# Editing a minibinder against SirA

The target is the sporulation inhibitor of replication protein SirA from Virgibacillus.

Target sequence: MYTYSVYWINEEVAKHYFHKSDILYRFLRDYQNNPDRIDLITQFEYITNSFSEKKLVTHFKKQYREQKVLIKINSPRIEIYKDTTSISLHISEKQLEFRCKTLQDAEEILFPILRKFQPILFITGINIDNYGWISPVIISSNYQEKQVLYSHL

Starting binder: NEPIQLPDYDDDEDYKYVAEFVLRFEDGVERKLKFRLYEEEQFEKLLDFIKKFAKKYGAELVEVKLRRRKR

Folding the sequences together gives this model.
């Protein structure tokens, strides 16, 4: 099982670091590893948006009901079940945390729903050295090409 | 318009201003914060953010400096 964090990055910051994701990753790792450094906390809070648990839960209920995917909500936790695959998600103000066996499982049952909620999400591995944007582009116009816009982390 | 605020990790040389803040916490410890700005307008938004941050963490904003970067 692997654990990942999800951050909602400010649009202007995301535009600046979209092709410099290694820099953003190093910062987020140092923030994670130094929870009492106020300078890192200040920078983190300035560059990130806050999640609303209420809005996220409402979005998940709607989206997974439409797909007939079973979810179990025990706030701040959400467990998502499809066939033999399960993902547990924990919601915090400044991050989401999810556990999965593979990122392919997350791409199948979690990432499409998260992209509909917010396409500017940055994902970092906690117990695996992996990171990346959930979408291969940060600008989602009203019209997008139907390419394989694959969010490989 | 949002400023890029990773000065210790990014060697980007396009910024034009440096904003510095000193926060004093209830235990008397002072911490210096440094931000890089591309436009002067970003300073007002940043100052508002720092004031709210200080209030959230029980700190007093005791020093504010905005300086233009030398070329």

All structures and outcomes here are computed predictions; nothing has been measured.

## Step 1: L33Y

Q: Binder L33, on the second strand, rests against target D39 and T42. What does L33Y do?

A: It ranks worse than the starting design, which remains the template. No reliable pose emerges; the ring may be too bulky here.

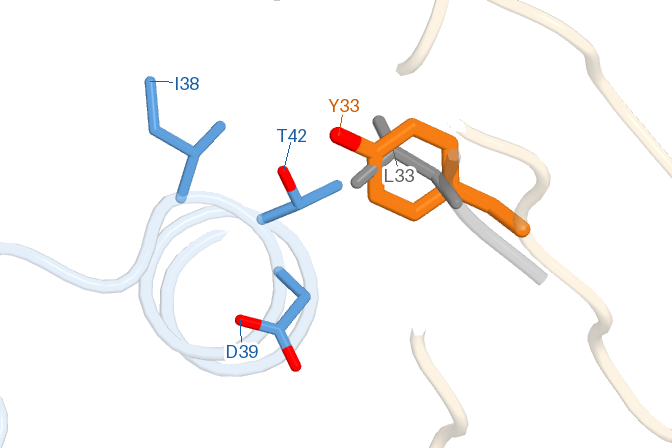
L33Y near target I38, D39 and T42, with the old side chain gray, the new orange and the target's residues blue. Each close-up shows one of several predicted models, with close polar atoms joined by dashes; some don't hold up in repeat predictions, and the text doesn't count them.

## Step 2: L33R

Q: How does L33R fare, replacing the same leucine beside target D39 and T42?

A: It scores below the template and cannot be placed confidently. Arginine could pair with target D39, but its length probably fits poorly.

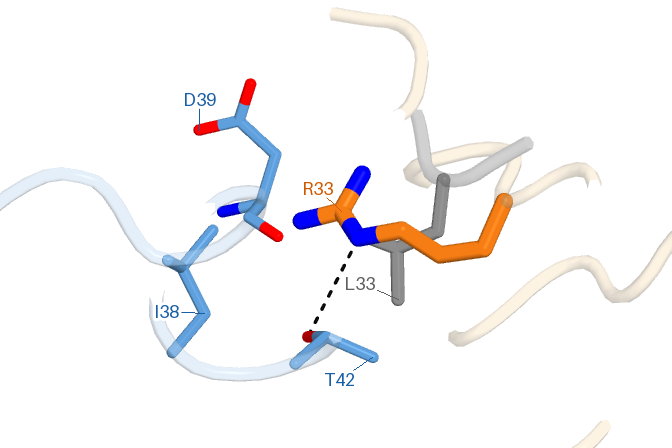
L33R near target I38, D39 and T42.

## Step 3: E2Q

Q: Binder E2, in the N-terminal loop, only grazes target Y46. What follows from E2Q?

A: Predicted binding is stronger, and this becomes the template. Q2 just brushes target E12, but binder L6 gains a backbone hydrogen bond to target Y17, while binder L33 and F35 reach target I38 and Q43, respectively. Removing the charge may let the loop settle near the acidic E12.

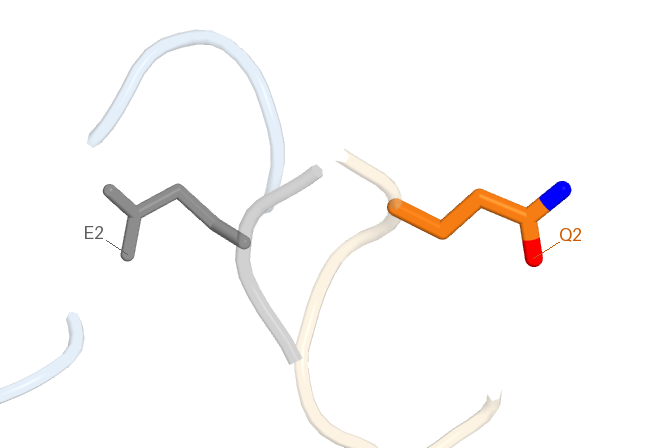
E2Q, with the old binder overlaid on the new pose and no target residue close enough to draw.

## Step 4: L33I

Q: Binder L33 now touches target I38, D39 and T42. What happens with L33I?

A: The variant scores above the template and replaces it. I33 keeps the same partners, and binder Q2 gains a backbone hydrogen bond to target Y46. Binder I4 now meets target Q43, and binder F35 target Y46. Isoleucine's β-branching suits strands and may steady this one without adding bulk.

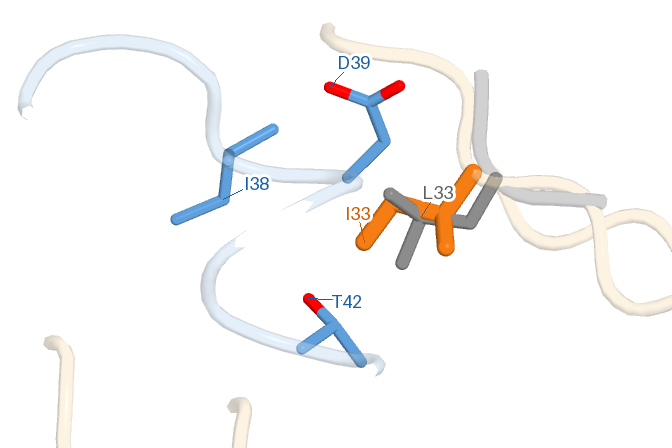
L33I beside target I38, D39 and T42.

## Step 5: Q2V

Q: Binder Q2 has that backbone hydrogen bond to target Y46. How does Q2V compare?

A: It ranks far worse. V2 only skims target E12 and V13, binder N1 loses target Y46, and binder I4 loses its backbone bond to target Y17. Valine may favor a different loop shape.

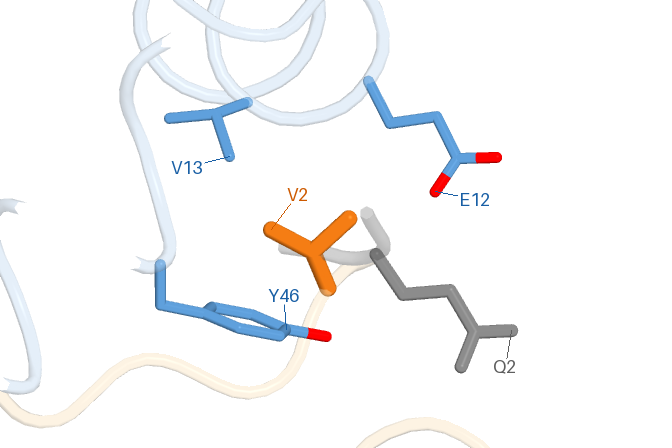
Q2V with target E12, V13 and Y46.

## Step 6: I50Q

Q: Binder I50, in the helix, makes only glancing contact with target T42. What does I50Q change?

A: Predicted binding is much weaker. Q50 has the same faint contact, and binder Y9 gains target L40, but the binder's tip, N1 and Q2, releases target Y46. Isoleucine may be supporting the binder's own core.

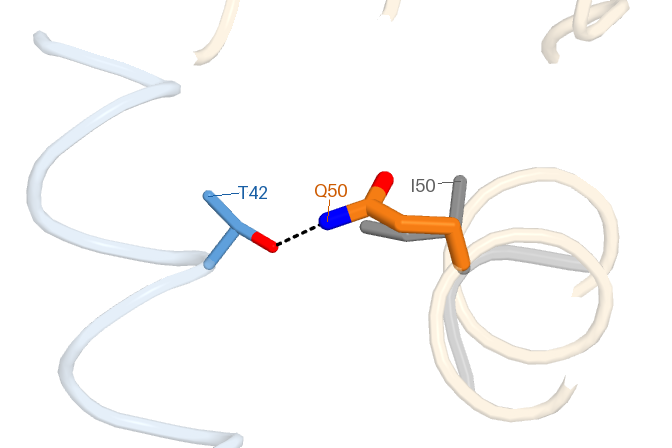
I50Q next to target T42.

## Step 7: K56I

Q: K56, in the binder's helix, forms a salt bridge with target E45. Where does K56I rank?

A: Far worse than the template. I56 has no lasting target contact, and the binder's tip leaves target Y46, although binder Y57 gains target I38. Losing the charge pair is a likely cause.

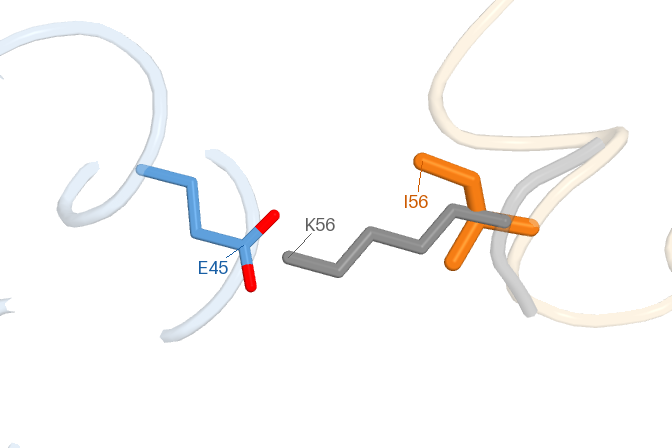
K56I next to target E45.

## Step 8: F49D

Q: F49, in the binder's helix, lies against target E45 and Y46. What comes of F49D?

A: The design scores far below the template, with no dependable pose. Aspartate removes the ring and probably puts negative charge beside target E45.

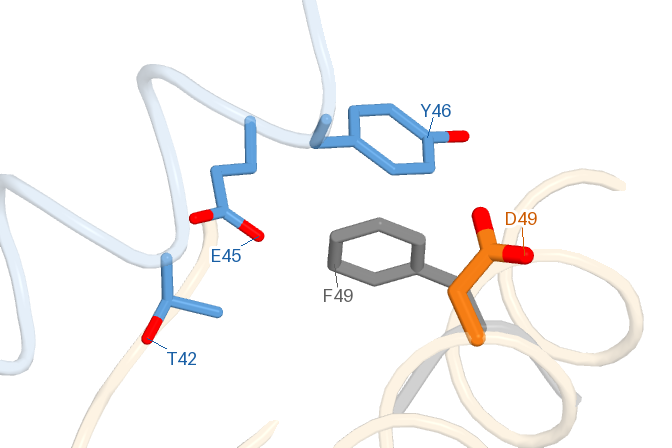
F49D overlaid on the earlier pose, with target T42, E45 and Y46.

## Step 9: F49H

Q: What about F49H, which puts a different ring where phenylalanine meets target E45 and Y46?

A: Predicted binding is far weaker. H49 keeps both contacts and hydrogen-bonds to the backbone of target T42, but binder Q2 loses its bond to target Y46. This spot seems to prefer a nonpolar ring.

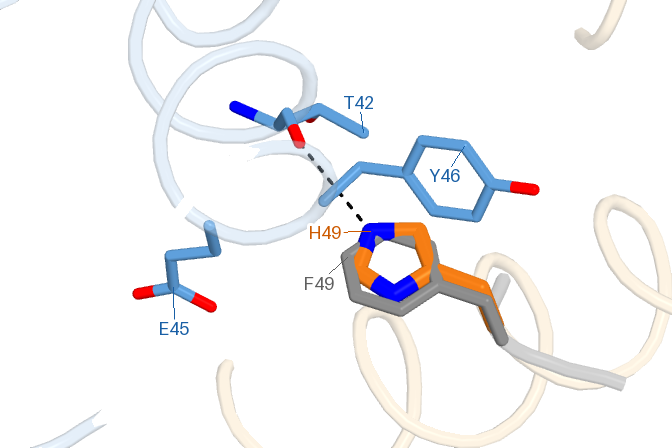
F49H among target T42, E45 and Y46.

## Step 10: K56S

Q: K56S swaps the lysine paired with target E45 for a small polar residue. How does it score?

A: Far below the template. S56 holds no steady contact and the pose moves, with binder Y57 reaching target I38 and the tip losing target Y46. Since isoleucine also fares poorly, lysine's charge and reach probably matter.

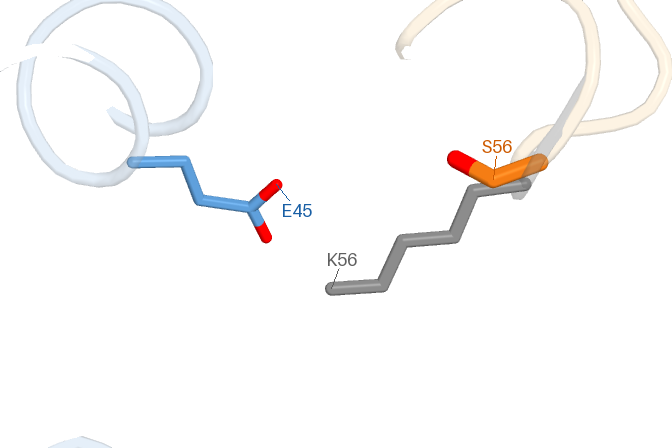
K56S near target E45.

## Step 11: D12T

Q: Binder loop residue D12 makes a salt bridge with target K20. What is the effect of D12T?

A: The variant ranks much worse. T12 hardly reaches K20, and the binder's tip loses target Y46, though binder Y9 adds a backbone hydrogen bond to target R26. The charge may help anchor the loop.

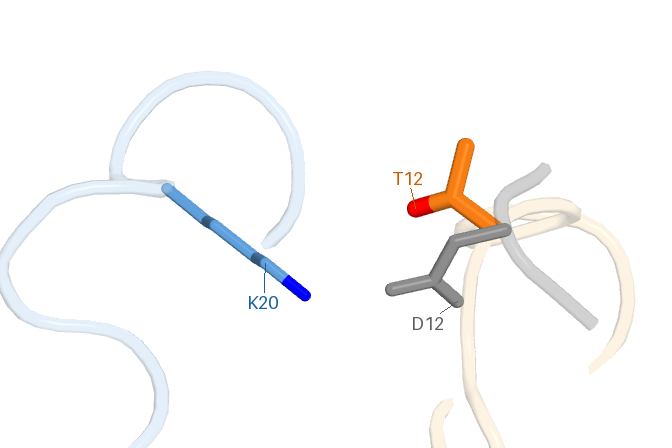
D12T beside target K20.

## Step 12: L6F

Q: Binder loop residue L6 nestles among target Y17, I23, L24 and F27, its backbone hydrogen-bonded to Y17. How does L6F do?

A: It scores far below the template. F6 touches target V13, Y17, L24, F27 and I47 but lacks the backbone bond. Despite gains elsewhere, including a salt bridge from binder K45 to target E12, the tip loses target Y46. The larger ring probably displaces the loop.

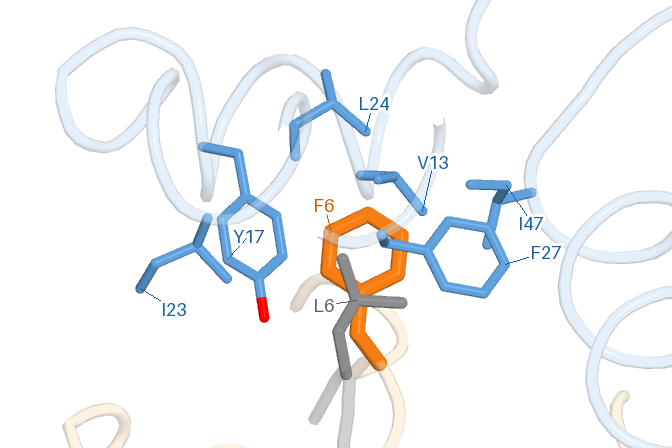
L6F among target V13, Y17, I23, L24, F27 and I47.

## Step 13: D10E

Q: Binder loop residue D10 pairs with target K20 and leans on target I23. What does D10E bring?

A: Much weaker predicted binding. E10 finds no stable partner, and the binder's tip comes off target Y46. The charge is unchanged, so side-chain length seems to matter.

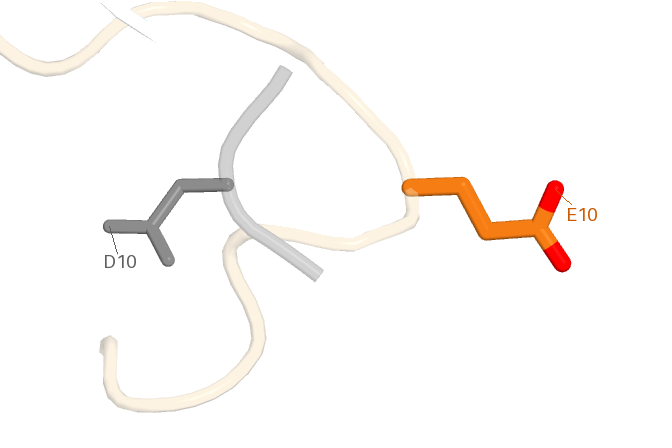
D10E, with the old binder overlaid on the new pose and no target residue close enough to draw.

## Step 14: Y38K

Q: Y38, in a later binder loop, rests on target H16 and hydrogen-bonds to it. How does Y38K rank?

A: Far worse. K38 scarcely meets H16, and the binder's tip again loses target Y46. A flexible lysine probably cannot replace the flat ring and its hydroxyl.

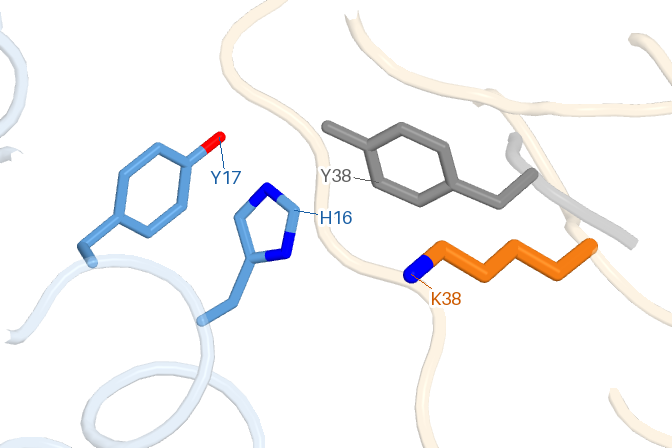
Y38K with target H16 and Y17.

## Step 15: I4F/Y57R

Q: Binder loop residue I4 contacts target Q43, Y46 and I47, with a backbone bond to target Y17. Y57, in the binder's helix, touches and hydrogen-bonds to target E45. What does I4F/Y57R do?

A: The pair ranks better and becomes the template. F4 keeps isoleucine's contacts, while R57 forms a salt bridge with target E45. Fuller packing, the charge pair or both could be responsible; neither edit is tested alone.

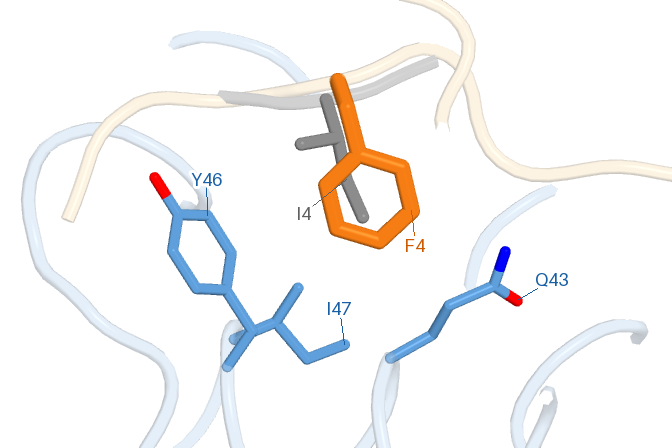
I4F against target Q43, Y46 and I47.

## Step 16: P7S

Q: Binder loop residue P7 sits against target F27. What happens with P7S?

A: Predicted binding is weaker. S7 hydrogen-bonds to target Q43 and binder Y9 gains contacts, but binder N1 loses target Y46 and binder F4 its bond to target Y17. Binder D8 also nears the like-charged target D39. Proline's rigidity may keep the loop aligned.

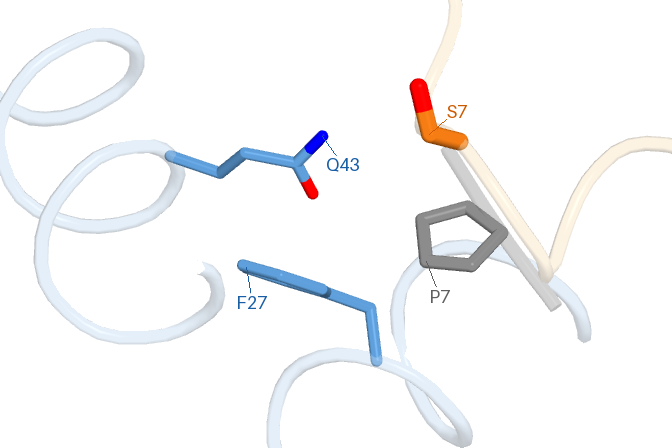
P7S with target F27 and Q43.

## Step 17: F53I

Q: F53, in the binder's helix, covers target I38, I41, T42 and E45. How does F53I compare?

A: It ranks far worse, and its placement is uncertain. Isoleucine is probably too small to span this patch.

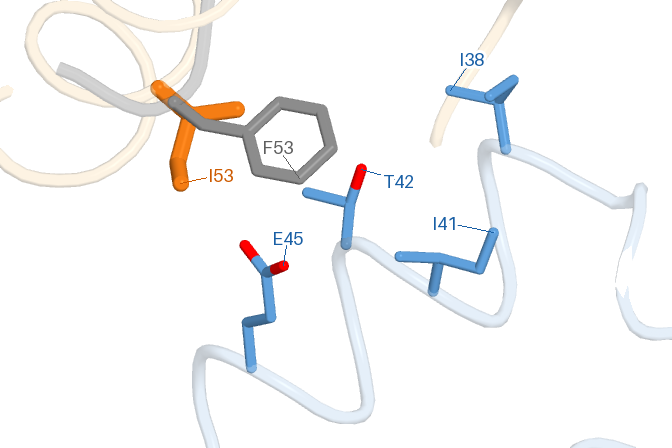
F53I facing target I38, I41, T42 and E45.

## Step 18: I33W

Q: Binder I33 fits against target I38, D39 and T42. Where does I33W score?

A: Far below the template, without a trustworthy pose. Together with tyrosine and arginine, tryptophan suggests a size limit here.

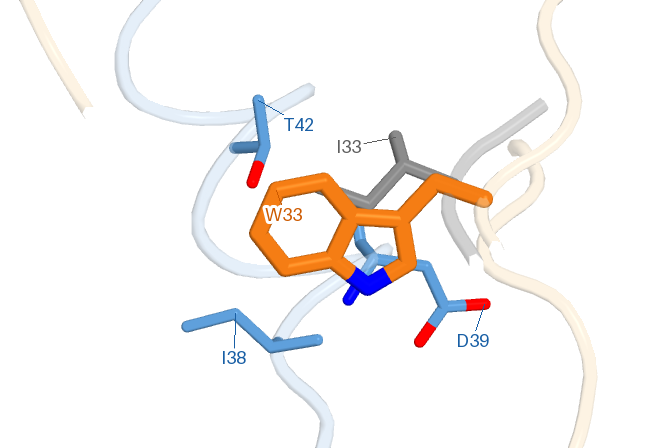
I33W overlaid on the earlier pose, with target I38, D39 and T42.

## Step 19: F49Y

Q: F49Y adds a hydroxyl to the binder ring touching target E45 and Y46. What results?

A: Predicted binding is much weaker. Y49 contacts target T42 and Y46 and bonds to T42's backbone, while binder P3 and L6 lose target V13 and L24, respectively. As with histidine, accommodating a polar group may disturb the wider fit.

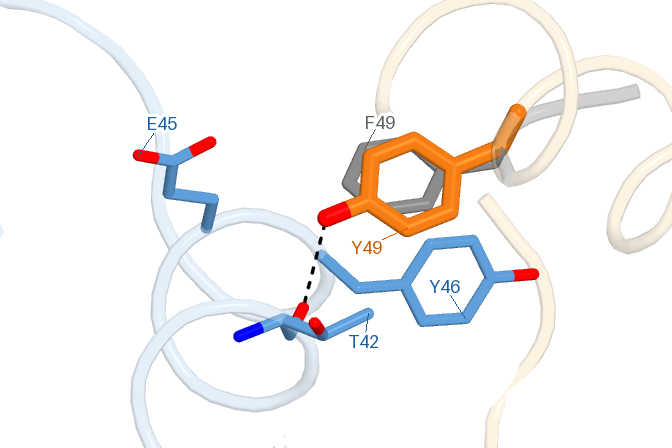
F49Y among target T42, E45 and Y46.

## What SirA wants from a binder

The best design carries E2Q/I4F/L33I/Y57R and ranks far better than the start.

Final sequence: NQPFQLPDYDDDEDYKYVAEFVLRFEDGVERKIKFRLYEEEQFEKLLDFIKKFAKKRGAELVEVKLRRRKR

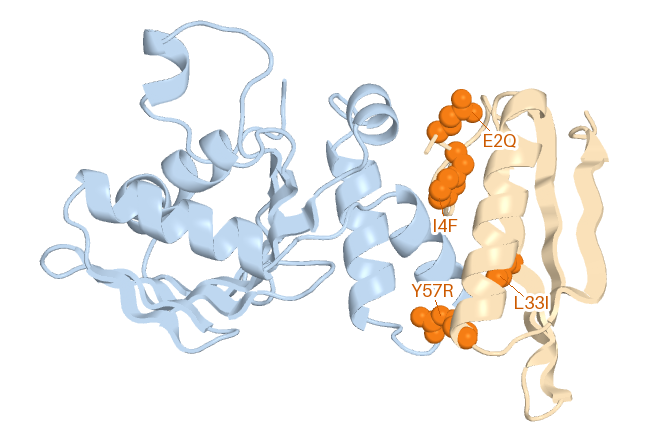
The final complex, with the target pale blue, the binder pale orange and the changed side chains as orange spheres.

Along the target helix spanning I38 to I47, the predictions favor nonpolar packing: a compact isoleucine at binder position 33 and phenylalanines at 49 and 53. Beside them, binder K56 pairs with target E45, as does R57, whose benefit is seen only together with F4.

In the binder's N-terminal loop, they favor glutamine at 2, leucine at 6, proline at 7 and aspartates at 10 and 12, with the backbone of 4 and 6 bonded to target Y17. Elsewhere they favor keeping binder I50, and binder Y38 against target H16.

They disfavor bulky residues at binder positions 6 and 33, polar groups at 49, a smaller side chain at 53 and loss of charge at 56. Many lower-ranked variants also release the binder's tip from target Y46, so any new contact should be weighed against what shifts elsewhere.